The binder covers a patch of β-strand on the UpxY family transcription antiterminator from Ignavibacteriota, along with nearby loops and one side of a helix. It is a mixed surface, where phenylalanines and other hydrophobic side chains lie beside positively charged arginines.

The target sequence: MMQKEEDRKWYPLYTRSRFEKKAYQHLLEAGFEAYLPLKKAVHQWSDRKKIVEIPLFSSYVFVKVEKSKLRDVLSVYGIVRFIFFNGQPATVRNEEIELIKCLLERGTEIDVMDGKLEVGQQVVIKSGYLKGYSGRVHSFKGKNKLIIEIEGINKTMLVTVEKGWLQ

The starting design, a 70-residue minibinder: MEFYPEEDEEFAEWLRQQGYSDDRINFLMQAKAMRQWMEEYGPGVELSEELLEELDRFEEIYEKFLRERR

Co-folded model of the target and the binder:
Amino acid sequence: MMQKEEDRKWYPLYTRSRFEKKAYQHLLEAGFEAYLPLKKAVHQWSDRKKIVEIPLFSSYVFVKVEKSKLRDVLSVYGIVRFIFFNGQPATVRNEEIELIKCLLERGTEIDVMDGKLEVGQQVVIKSGYLKGYSGRVHSFKGKNKLIIEIEGINKTMLVTVEKGWLQ
Amino acid sequence: MEFYPEEDEEFAEWLRQQGYSDDRINFLMQAKAMRQWMEEYGPGVELSEELLEELDRFEEIYEKFLRERR
């Protein structure tokens, strides 16, 4: 029996600029399991507001594949290269992908920065949909931000949490 | 904690001394890693124009580094 599921991992891919959605569709059309995290943003146009979906991580899309099929991903139009961490194609843990999905499904306010952030007080979230999550929280401009580092892509998510969730 | 191989740290530090921004250094280190990966495994596929341009820029700069380091 083949045990493909244990060999399949999430790999971040770097895409052509402003091509994330199309690259994602091309991955699906080529038969790959892929994920493009999108966040809702308000676009002010003239006298209206429009809700649009923009990539959470600019120029990134994720693919779940066996390592032996990884190079085939480079043939997909819009994919430029892999992301590398410590000299190897980076991976992102399944739980990190699922956390991102959960946060986005709830409409959570998320800001993304490059690199690590070494501030914040260790807490366990006491209520809300993140109840039980353990992590660092730091206040920025009057908002409490849960700090979630995605090591494989060297990025940090700053997730707005309510003060009542910390008590 | 640094996650570069030690030889990559030397190149990255040289780039800082040349005045490259953190974003530009990251770009070049990613191109270097891609080039090394391709040497070990071979691409087996036709490479995009964007990747080829990234590799060309990396190779020009890396050759300067090697010349200055000897």

The binder's second helix lays Q30, A33, M34 and W37 around the target's F84. Its third helix sets L51 against target V80, while E50 and E54 form salt bridges with target R16 and R81, respectively. Each round mutates the working design, meaning the best one so far. All structures and outcomes here are computed predictions, unverified by experiment.

Round 1. What's your call on F3L+M34L+E46N: keep, cut, or indifferent?

Result: Cut; predicted binding is far worse. Binder M34 normally nestles among target L74, R81, F82 and F84, while the loop residues F3 and E46 rest on target F85 and graze L74, respectively. The variant has no reliable placement on the target. Branched leucine may fit poorly where flexible methionine sits, but any of the three mutations could be responsible.

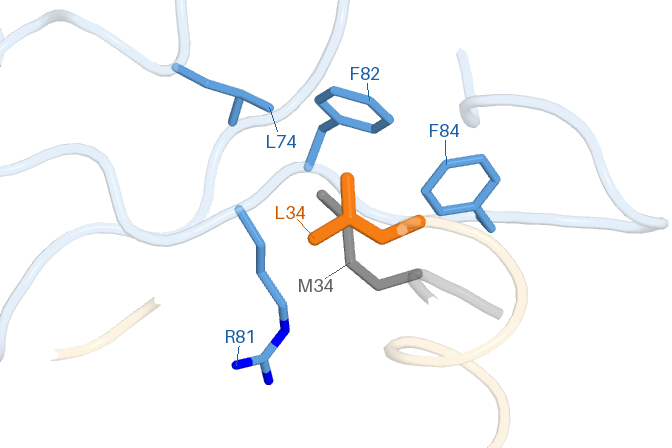
M34L beside target L74, R81, F82 and F84, with the old side chain in gray, the new one in orange and the target's residues in blue. Here and below, any dashes link polar atoms that lie close in one sampled model; the text follows the consensus of the predictions, so the two can differ.

Round 2. Is binding lower or higher after Q30A?

Result: Much lower, by prediction. From helix 2, Q30 lies against target R81 and F84, hydrogen bonding to R81 and to the backbone of F84. Alanine has neither the reach nor the amide to do this, which probably explains why the model can no longer place the binder with confidence.

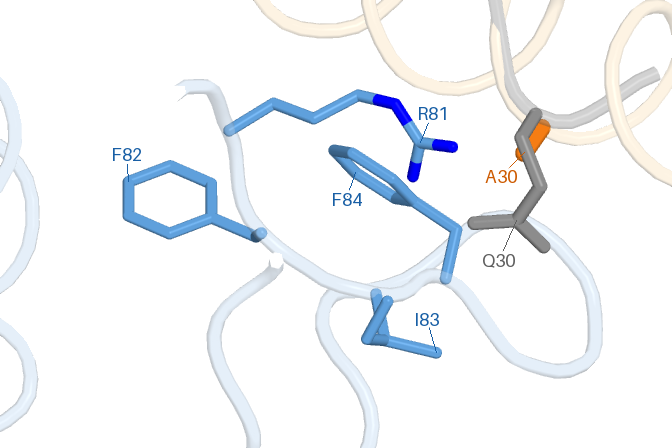
Q30A, overlaid on the earlier pose, with target R81, F82, I83 and F84.

Round 3. Which tag fits F3G+A33F+M34A: better, worse, or tie?

Result: Worse, by a wide computed margin. The mutations remove the ring that meets target F85, shorten the methionine that reaches L74 and F82, and put a bulky ring where alanine sits against F84. No dependable complex emerges. Hollows and crowding are both plausible, though their effects can't be separated here.

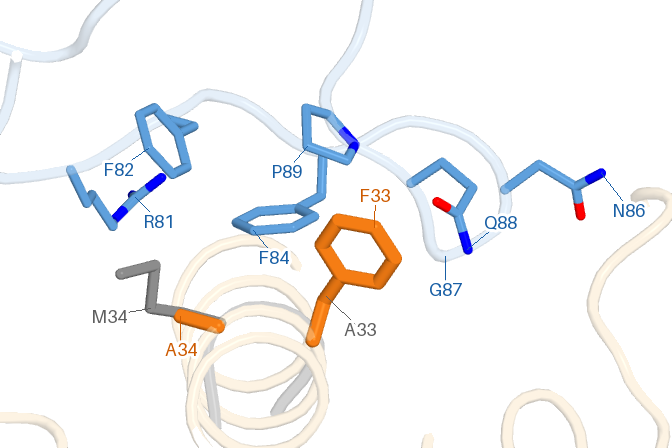
M34A and A33F, overlaid on the earlier pose, near target residues including R81, F82, F84 and P89.

Round 4. Would you keep Y41D, cut it, or shrug?

Result: Cut; modelled binding falls sharply. Y41, in helix 2, only brushes target R71, and an aspartate might seem a natural partner for that arginine. Yet the binder's position becomes uncertain. So faint a contact doesn't explain the loss; perhaps the tyrosine supports the binder's own structure.

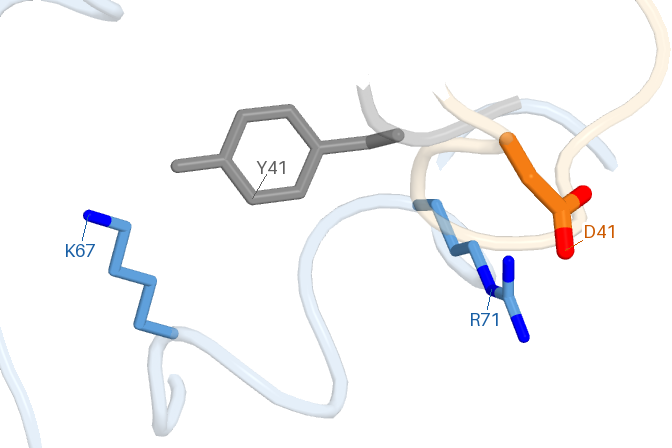
Y41D, overlaid on the earlier pose, with target K67 and R71.

Round 5. Does E54Q lower binding or raise it?

Result: It lowers predicted binding. E54 reaches from helix 3 to form a salt bridge with target R81. Glutamine has nearly the same shape but no charge, and the variant lacks a convincing bound arrangement. That suggests the negative charge itself matters here.

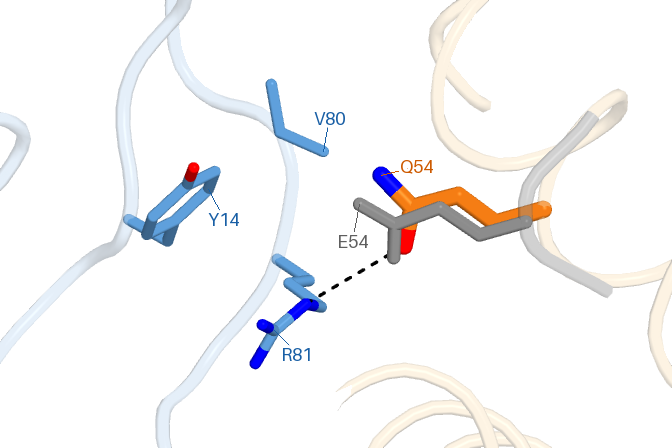
E54Q with target Y14, V80 and R81.

Round 6. Is F3E better, worse, or a tie?

Result: Far worse in the model. Binder F3 leans on target F85, a pairing of aromatic rings that shelters both from water. With glutamate there, it is unclear where the binder sits. A short acidic side chain is probably a poor cover for this hydrophobic spot.

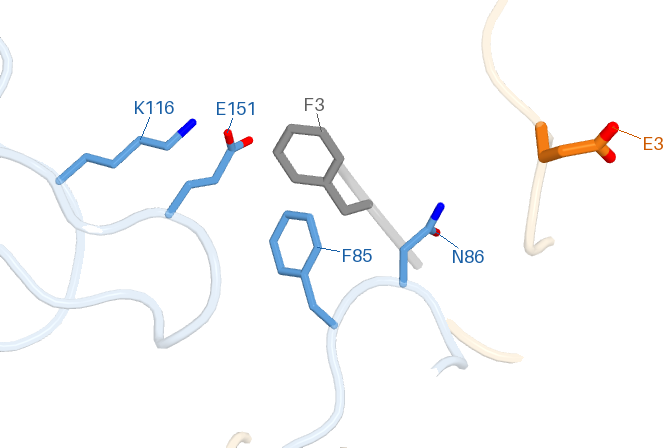
F3E, overlaid on the earlier pose, with target F85, N86, K116 and E151.

Round 7. Keep, cut, or indifferent: where does D23E+Q30E+E54R land?

Result: Cut; binding is expected to be much weaker. Binder D23 is near the like-charged target D114, and glutamate keeps that charge. Q30E loses the amide's hydrogen bond donor beside target F84, and E54R turns the partner of target R81 positive. Each could hurt, but there is no trustworthy structure of the variant complex to check.

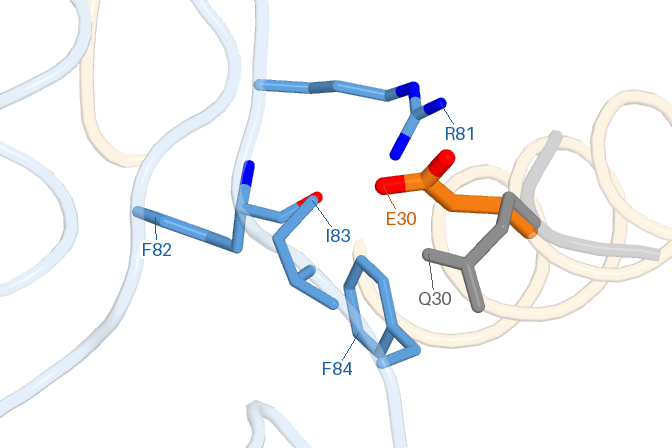
Q30E, overlaid on the earlier pose, with target R81, F82, I83 and F84.

Round 8. After L51M, is binding lower or higher?

Result: Far lower, the model predicts. L51 in helix 3 presses against target V80. Methionine is also hydrophobic, yet it leaves the binding geometry unresolved. Its slimmer, more flexible chain may offer a less definite surface to pack against.

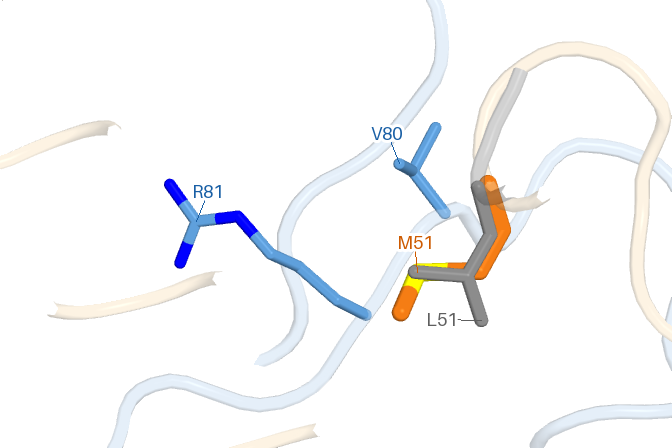
L51M with target V80 and R81.

Round 9. How would you tag L51Y: better, worse, or tie?

Result: Tie; predicted binding is about the same. Tyrosine keeps the contact with target V80 and extends to R81, while binder V45 picks up target R71. There is evidently room for a ring, but the added contacts bring no clear gain. The working design keeps its leucine.

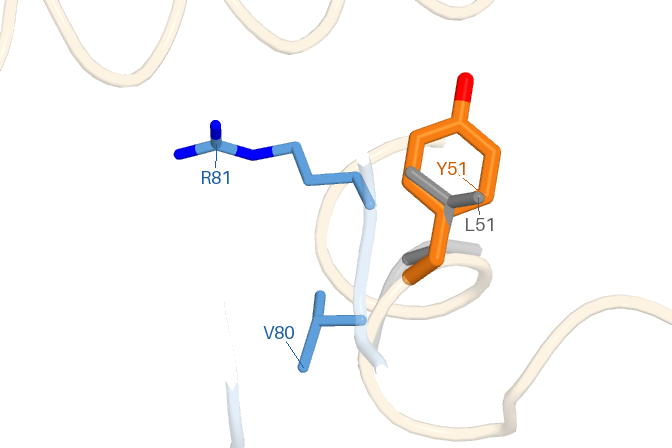
L51Y with target V80 and R81.

Round 10. What's the call on L51I: keep, cut, or indifferent?

Result: Cut; computed binding drops steeply. Isoleucine matches leucine in size but branches nearer the backbone, and the model loses confidence in the complex. Leucine and tyrosine both branch one carbon further out, while methionine is unbranched, so shape may matter more than hydrophobicity alone against target V80.

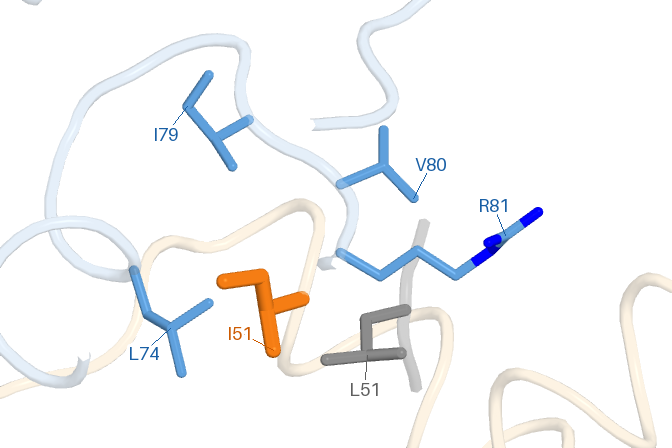
L51I with target L74, I79, V80 and R81.

Round 11. Does binding go down or up with A33M?

Result: Down a long way, by prediction. The methyl group of binder A33 tucks against target F84. Methionine needs much more room and may push helix 2 off that ring, though the variant's placement is too uncertain to confirm it.

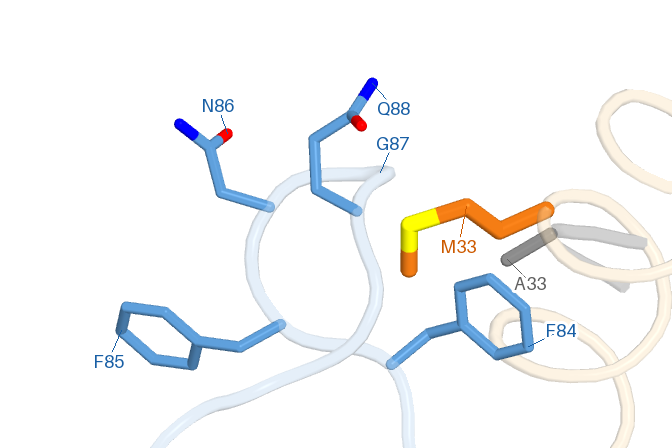
A33M, overlaid on the earlier pose, with target F84 through Q88.

Round 12. Better, worse, or tie for A33V?

Result: Worse, with a large predicted loss. Valine adds less bulk beside target F84 than methionine does, but it too yields no clear binding mode. The space may be very tight, and valine is also less comfortable than alanine in a helix.

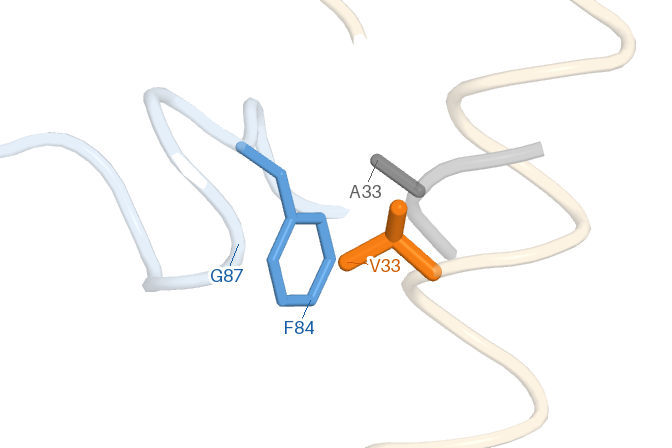
A33V with target F84 and G87.

Round 13. Is Y4F one to keep, cut, or shrug at?

Result: Cut; modelled binding is far weaker. The binder's loop residue Y4 only skims target N86, yet removing its hydroxyl leaves the complex poorly defined. The interface contacts don't account for an effect this large.

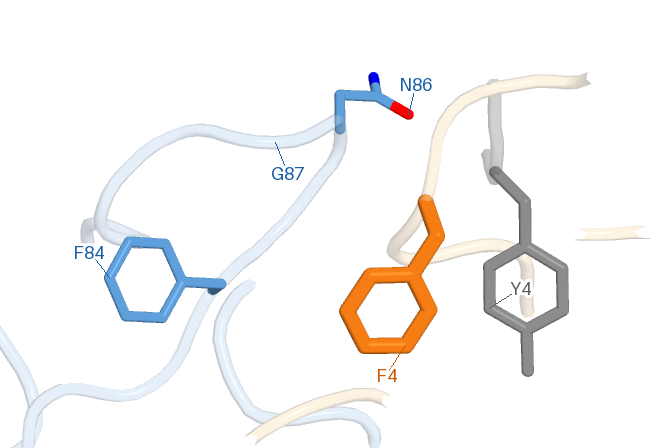
Y4F with target F84, N86 and G87.

Round 14. Is binding lower or higher with A33S?

Result: Much lower in the prediction. Serine is close to alanine in size, but it brings a polar hydroxyl to the spot facing target F84, and no settled fit is found. Together with methionine and valine, it suggests that this position needs to be both small and nonpolar.

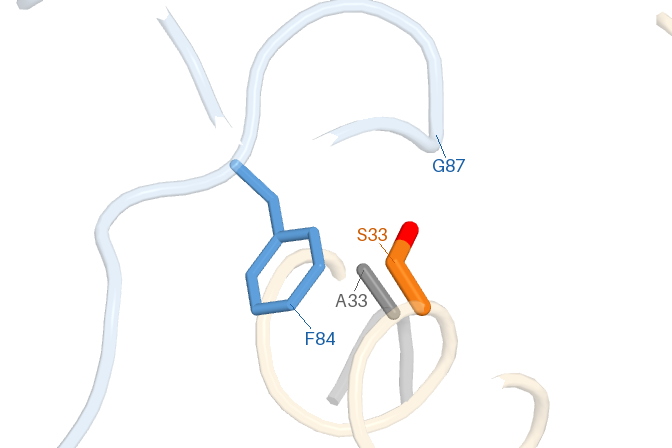
A33S, overlaid on the earlier pose, with target F84 and G87.

Round 15. Which tag goes on G42Y+P43Q+G44Q: better, worse, or tie?

Result: Far worse, as computed. These residues lie in the loop after helix 2 and make only glancing contact with target R71. The variant can't be positioned reliably. Glycine permits unusual backbone angles and proline restricts them, so replacing all three may disturb the turn toward helix 3.

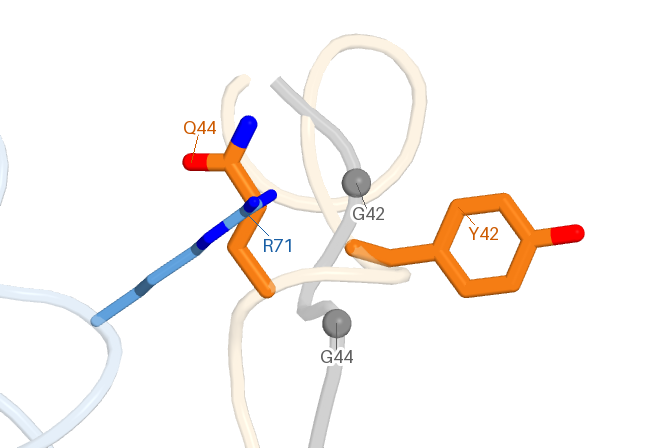
G42Y and G44Q, overlaid on the earlier pose, with target R71.

Round 16. Your call on F27S: keep, cut, or indifferent?

Result: Keep; predicted binding improves greatly. Position 27 is in helix 2, and neither phenylalanine nor serine makes a lasting contact with the target, so direct contacts offer no explanation. Removing the bulky ring may let the binder settle into a more suitable shape. The F27S variant becomes the working design.

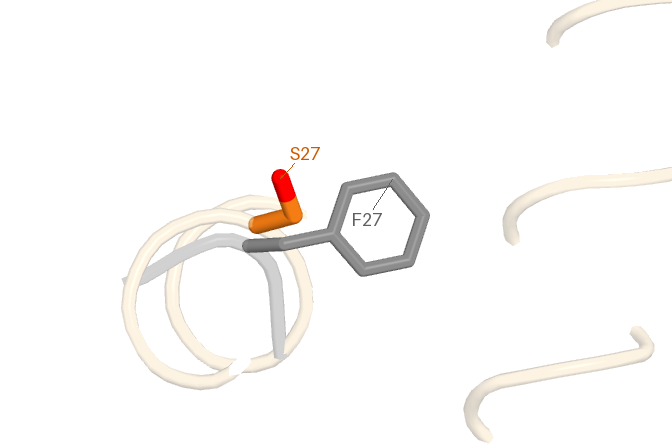
F27S, with no target residue near enough to draw.

Round 17. Does adding E2F+S48A+E59L make binding lower or higher?

Result: Higher, the model predicts. Binder E2 only grazes target F85 and N86, whereas F2 settles onto I83, I153 and N154, giving those isoleucines a hydrophobic partner. Its neighbor F3 gives up the contacts it has with target I153 and N154 in the F27S design and gains N86. Binder W37 also gains target L74, and L51 gains R81.

Position 48, in a loop, still just brushes target I79 and V80, and position 59 in helix 3 has no steady contact either way. E2F is the likeliest contributor, but it isn't tested alone. All three mutations join the working design.

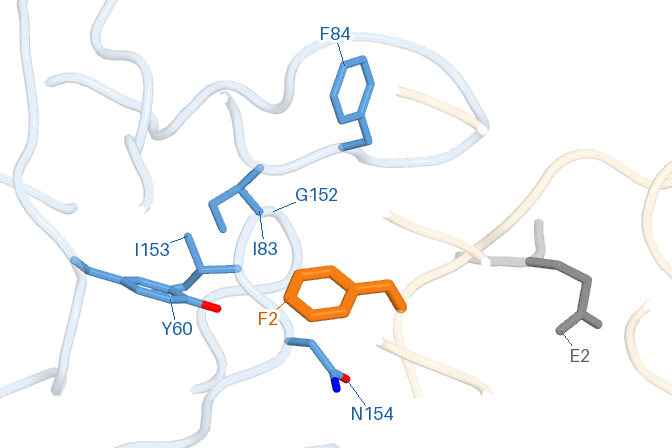
E2F, with the old binder overlaid on the new pose, near target residues including I83, I153 and N154.

Round 18. Is M1G+F3R+A33G better, worse, or a tie?

Result: Worse for predicted binding. Position 1 stays at the fringe of target N154. R3 preserves both the packing on target F85 and N86 and the backbone-to-backbone hydrogen bond with N86. G33, however, hardly reaches target F84, and binder W37 loses L74. The missing alanine methyl is a reasonable suspect, although the other mutations may contribute. None is carried forward.

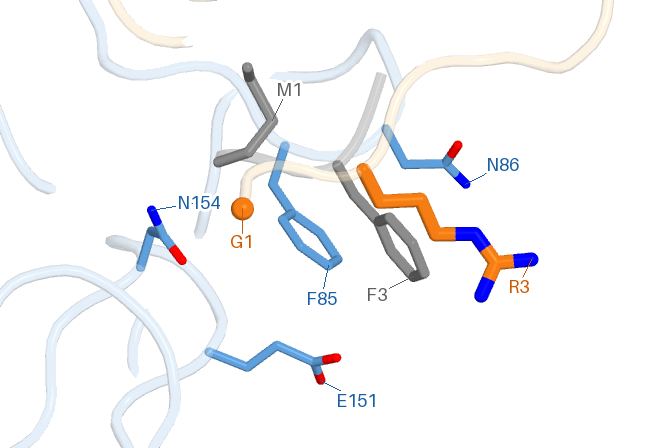
F3R and M1G with target F85, N86, E151 and N154.

The best design overall comes from round 17. It is the starting sequence with E2F+F27S+S48A+E59L, has a confidently modelled interface, and is predicted to bind far better than the start.

Its sequence: MFFYPEEDEEFAEWLRQQGYSDDRINSLMQAKAMRQWMEEYGPGVELAEELLEELDRFLEIYEKFLRERR

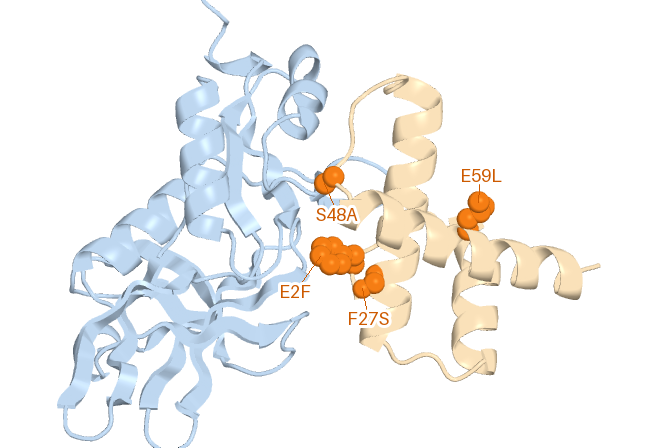
The whole final complex, with the target in pale blue, the binder in pale orange and the side chains that differ from the start as orange spheres.

So what does this target want? The predictions favor a close hydrophobic fit around its F84, supplied by the binder's second helix. Alanine suits position 33, where larger or polar replacements fare badly. M34 and W37 spread across target L74, F82 and F84, though neither is mutated alone, and Q30 adds an amide that hydrogen bonds to target R81 and the F84 backbone.

On helix 3, the modelled interface pairs the acidic E50 and E54 with target R16 and R81, and neutralizing E54 carries a cost. Position 51 takes leucine or tyrosine against target V80, but methionine and isoleucine do poorly. Near the binder's N-terminus, the favored design uses F2 to cover target I83 and I153 and F3 to cover F85, where glutamate is best avoided.

Away from the main contacts, the predictions favor serine over phenylalanine at binder position 27, and they favor leaving Y4, Y41 and the glycine-proline-glycine loop at 42 to 44 intact. Avoid treating these residues as free to change just because they have little contact with the target.